# Reshaping a minibinder against an IS200-like transposase domain

A tyrosine stands on one helix of the target, with a lysine just before it and another a turn further along. Its ring offers a surface to pack against, and its hydroxyl can take part in hydrogen bonds. The target is a transposase IS200-like domain-containing protein from Ignavibacteria, and the design facing it is a helical minibinder of 67 residues.

Target sequence: MKQRKSPRLKEYDYSIPNYYFVTICAEGQQNLFGKIAGEKVELNNKGKAVKDCLLEIKDHFTNIEIGEYVIMPNHFHAIIILSGYVGLRSPQPIINTQPDNNIDQLNENDQSGITTKHFSLSQIIAYFKYQSTKRINAGSNIKEKIWQRSFYDRIIRNERELYNIRRYIRSNPLKKHFDIIENLEI

Starting binder: MTKEEFSKYRAKQAKEMLKDLDEIPDMADEAIKYMELYVNIAEHEGWEDVAADAKDNLEELKRKAAQ

All structures here are computed rather than measured, so every effect on binding is a prediction too.

That tyrosine is target Y130, and the lysines are K129 and K134. The binder meets the target mainly through its first two helices and the loop between them. Each mutant makes one swap in the current lead, the best design so far, and is compared with it.

## 1. Y9T

With Y9T, predicted affinity falls relative to the starting design. Binder Y9, in helix 1, only grazes target H60, and threonine finds no lasting partner. Binder M1 also loses its packing against target S90. The large ring may help position this end of the binder despite making little contact itself.

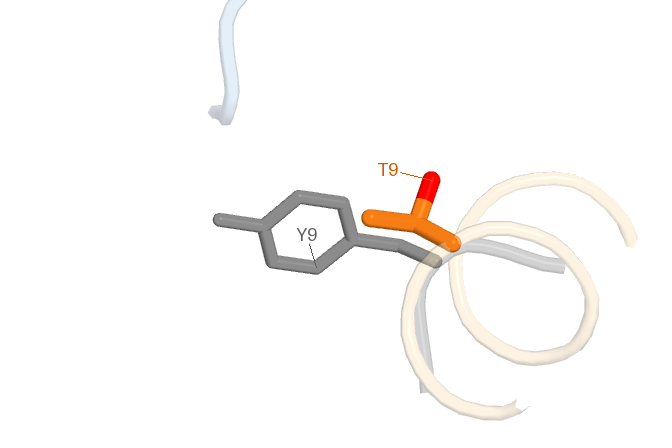
Y9T, with the old binder laid onto the new pose, the old side chain gray and the new one orange; target residues, blue in other close-ups, are too distant to draw. Each close-up shows one of several predicted models, with close polar atoms joined by dashes; the text goes by what most predictions agree on, which may be fewer bonds.

## 2. E16K

E16K probably makes a worse binder, according to the prediction. In helix 1, E16 forms a salt bridge with target K134, whereas lysine merely brushes target Y130. Binder E23 also loses its salt bridge to target K143, and binder M1 leaves target S90. A likely cause is the positive charge placed beside an already positive patch.

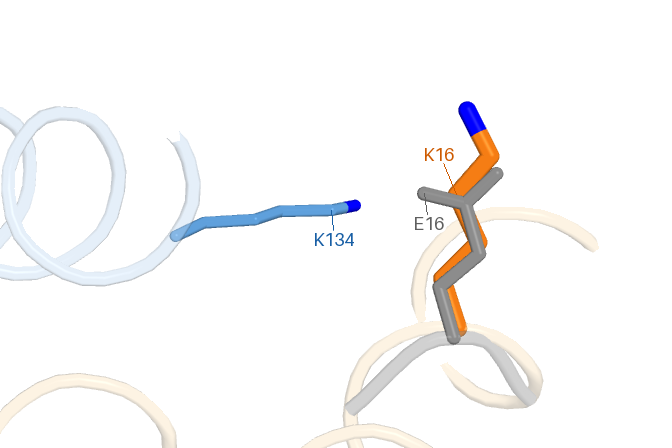
E16K beside target K134.

## 3. Y34K

For Y34K, the computed change in binding is a large decrease. Binder Y34, in helix 2, rests against target Y127 and Y130. With lysine there, the binder cannot be placed reliably. A flexible, charged chain is presumably a poor substitute for a ring among aromatic neighbors.

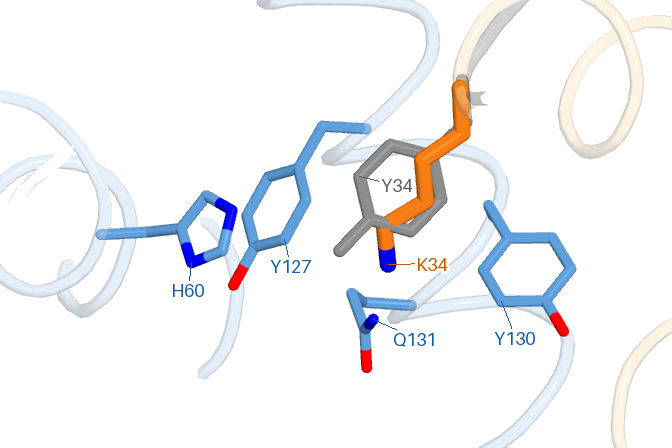
Y34K laid onto the earlier design's pose, with target H60, Y127, Y130 and Q131.

## 4. D20Y

Predicted affinity drops sharply with D20Y. From helix 1, D20 hydrogen bonds to target Y130 and lies against target K134, forming a salt bridge with it. The mutant has no trustworthy pose. A small carboxylate seems well suited to serving both partners, which a neutral tyrosine cannot do in the same way.

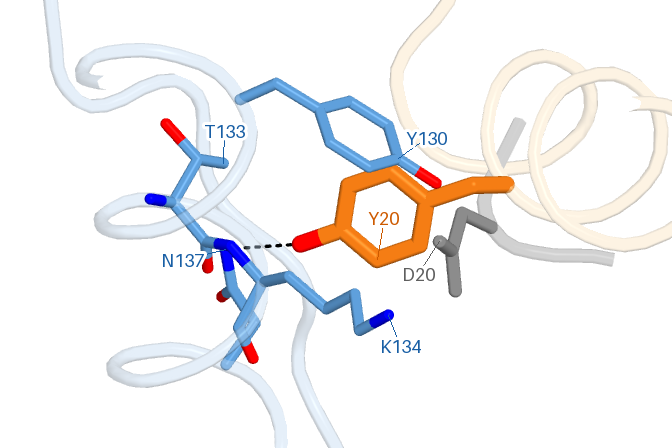
D20Y among target Y130, T133, K134 and N137.

## 5. M17K

M17K is modelled as a probably weaker binder. Methionine at this helix 1 position packs against target Y130. The mutant adopts a different pose, in which lysine forms a salt bridge with target E159. A new salt bridge need not be a gain when it comes with a rearranged interface.

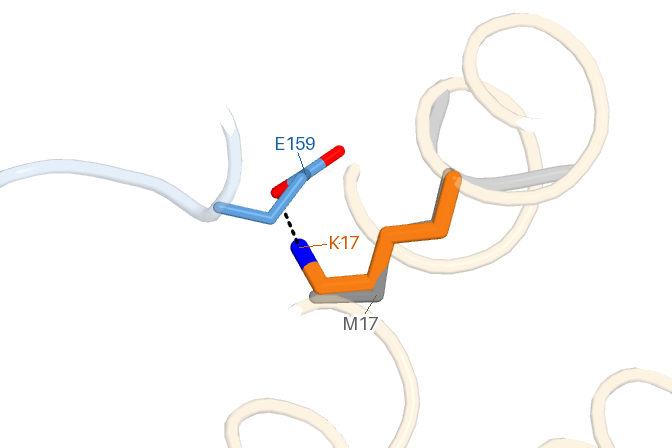
M17K and target E159, with the old binder laid onto the new pose.

## 6. E5T

For E5T, essentially no change in binding is predicted. This helix 1 residue trades a glancing contact with target Q92 for one with P91. Binder M1 gains packing against target L88 and a backbone hydrogen bond to G113, while binder I41 reaches target T115. These additions bring no clear benefit, and the swap is set aside.

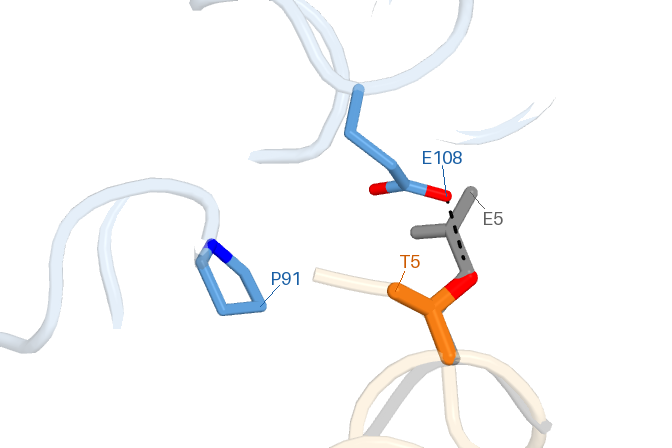
E5T near target P91 and E108, with the old binder laid onto the new pose.

## 7. D20N

With D20N, computed affinity falls steeply. Aspartate links target Y130 and K134, but the asparagine mutant settles into no convincing pose. Asparagine is nearly the same size and can still hydrogen bond, so the result points to the charged carboxylate as the important feature.

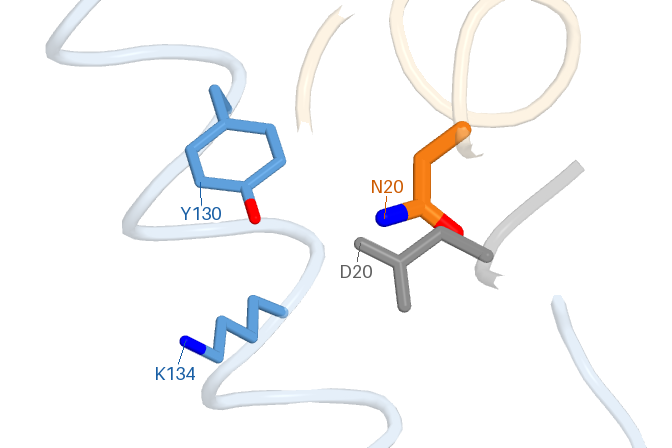
D20N with target Y130 and K134.

## 8. K33Y

The prediction marks K33Y as a likely worse binder. K33, in helix 2, lies along target S122, Q123 and A126. A rigid ring may fit there less easily than a flexible chain, although the mutant's placement is too uncertain to confirm this. The starting design remains the current lead.

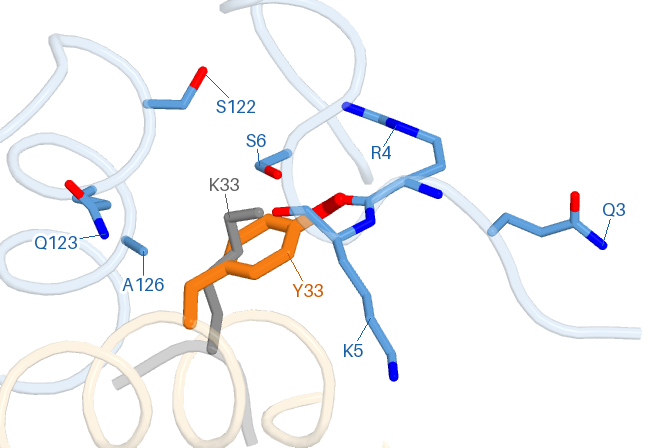
K33Y with target S122, Q123, A126 and the stretch from Q3 to S6.

## 9. A31I

For A31I, the predicted change in binding is an increase. Both alanine and isoleucine at this helix 2 position touch target Y130, but the larger side chain plausibly covers the ring more fully. Binder D20 now packs against that ring too. Binder E30 gains contact with target A126 and a salt bridge to K129, while binder L37 loses target F61. This mutant becomes the current lead.

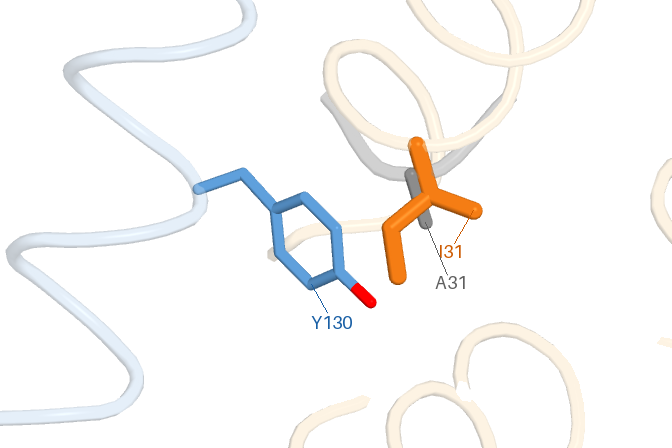
A31I beside target Y130.

## 10. I24L

With I24L, predicted affinity rises above that of the current lead. In the binder's connecting loop, isoleucine touches target T133, N137 and K143. Leucine keeps these and adds K134, while binder L37 regains target F61. The side chains are isomers, so moving the branch outward probably improves the fit. The current lead is now I24L/A31I.

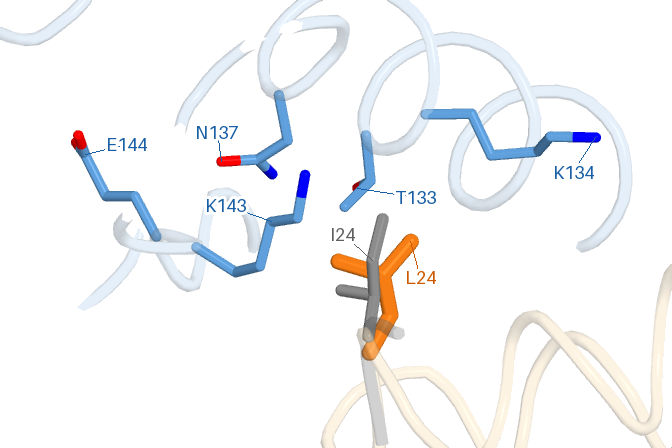
I24L among target T133, K134, N137, K143 and E144.

## 11. D20N

On the I24L/A31I background, D20N is expected to be a far worse binder. Aspartate holds target Y130 and K134, whereas asparagine keeps no stable contact. The pose shifts, separating binder M17 from target Y130 and binder E23 from target K143. The revised packing nearby apparently cannot make up for the missing carboxylate.

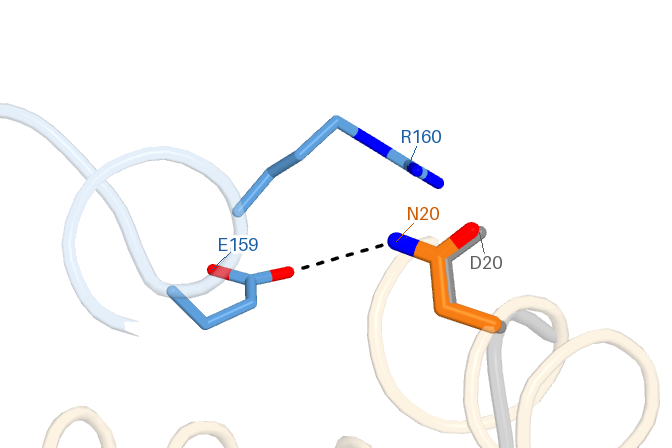
D20N with target E159 and R160, the old binder laid onto the new pose.

## 12. Y38I

Y38I brings a large increase in computed binding. Y38, in helix 2, leans on target L88, yet isoleucine has no persistent target contact. The pose shifts: binder M1 meets target L88, and binder E5 and Y9 hydrogen bond to target S90 and H60, respectively. Binder Y9, E23 and Y34 give up their respective packing against target P91, K143 and Y130.

Isoleucine's own contacts do not explain the gain. Removing the ring may let the binder settle into a better position. The swap is kept, making I24L/A31I/Y38I the current lead.

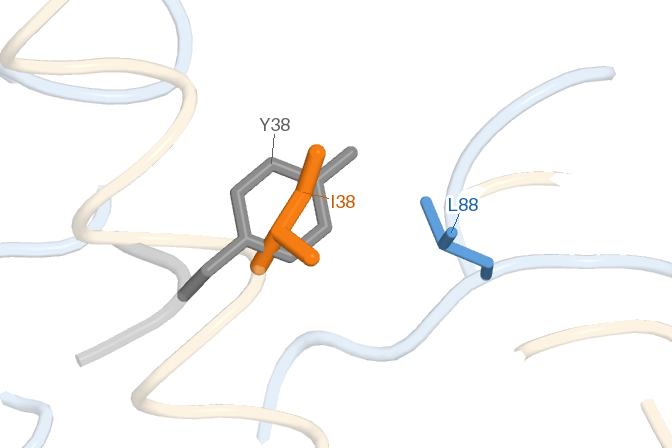
Y38I next to target L88.

## 13. E16S

With E16S, predicted affinity stays about level. The salt bridge to target K134 becomes a hydrogen bond to the same residue. Set beside E16K, this suggests that position 16 can do without a negative charge but is ill suited to a positive one. The current lead keeps glutamate.

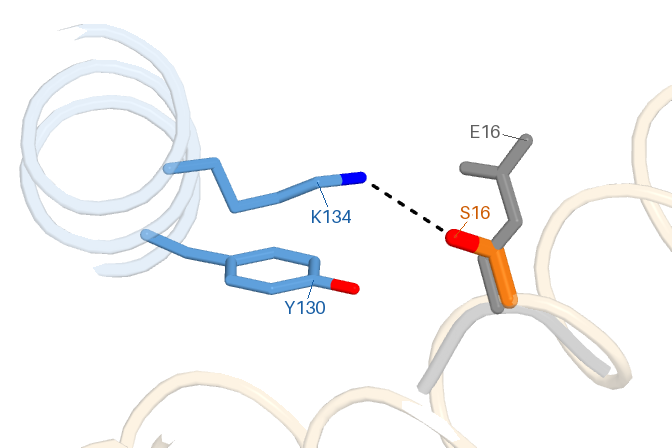
E16S with target Y130 and K134.

## 14. E36D

E36D is probably a neutral change in the model. Glutamate in helix 2 just skims target Q123, and the shorter aspartate hydrogen bonds to it. Meanwhile, binder I41 gains packing against target V86 but loses its backbone hydrogen bond to Y85. These effects may cancel, and the swap is not carried forward.

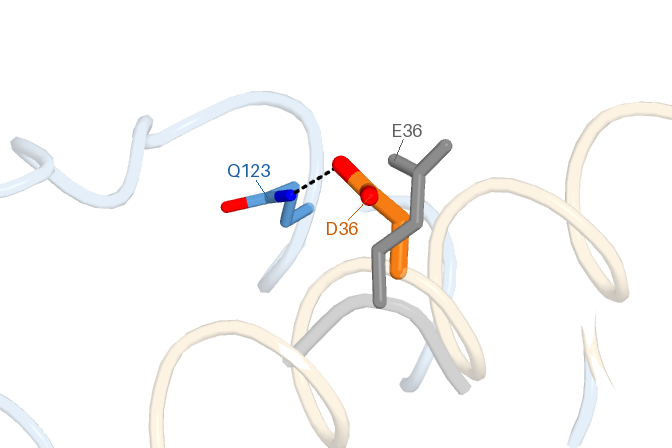
E36D beside target Q123.

## 15. E30H

For E30H, computed binding shows no appreciable change. Histidine lies against target A126 and K129 from helix 2, just as glutamate does, suggesting that packing matters more than charge here. Binder I41 picks up target V86 and binder H44 hydrogen bonds to target N109, without evident benefit. The current lead stands.

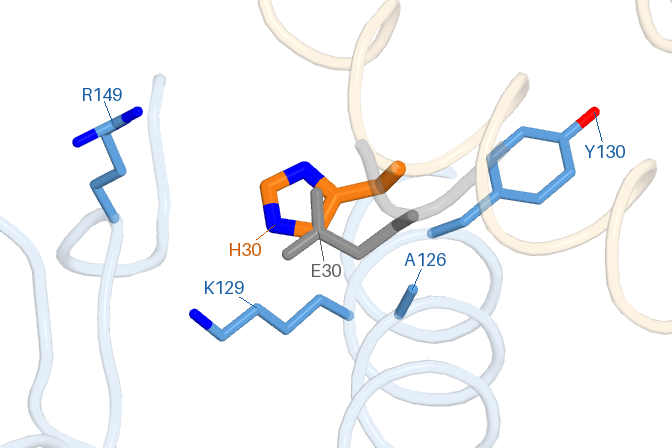
E30H among target A126, K129, Y130 and R149.

## The resulting design

The best design is I24L/A31I/Y38I. It is predicted to bind far better than the starting design, and its interface is modelled with confidence.

Final binder: MTKEEFSKYRAKQAKEMLKDLDELPDMADEIIKYMELIVNIAEHEGWEDVAADAKDNLEELKRKAAQ

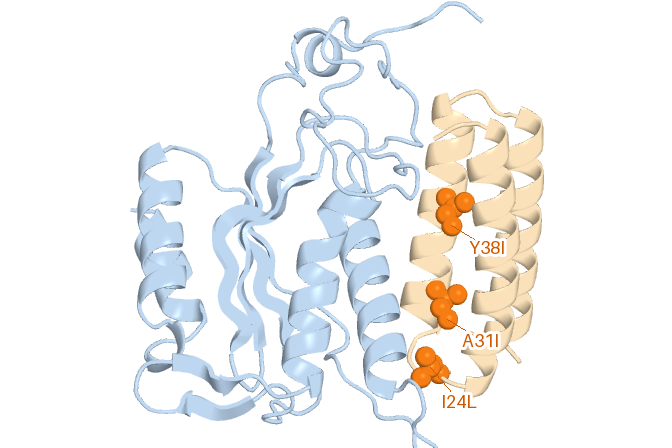
The final complex, with the target pale blue, the binder pale orange and the side chains changed by I24L/A31I/Y38I as orange spheres.

## What this target wants from a binder

Above all, the predictions favor aspartate at binder position 20, engaging target Y130 and K134. Around it they favor nonpolar side chains: binder M17 and I31 against target Y130, and binder L24 against target T133, K134, N137 and K143. An aromatic residue appears to suit position 34, where tyrosine meets target F61 and Y127 and hydrogen bonds to H60.

At position 38, isoleucine is favored over tyrosine, perhaps because it lets the binder's N-terminal end settle against target H60 and the L88 to S90 loop. There is more freedom at binder positions 5, 16, 30 and 36, which respectively tolerate threonine, serine, histidine and aspartate in the designs tested.

The predictions argue against asparagine or tyrosine at binder position 20, lysine at 16, 17 or 34, tyrosine at 33 and threonine at 9.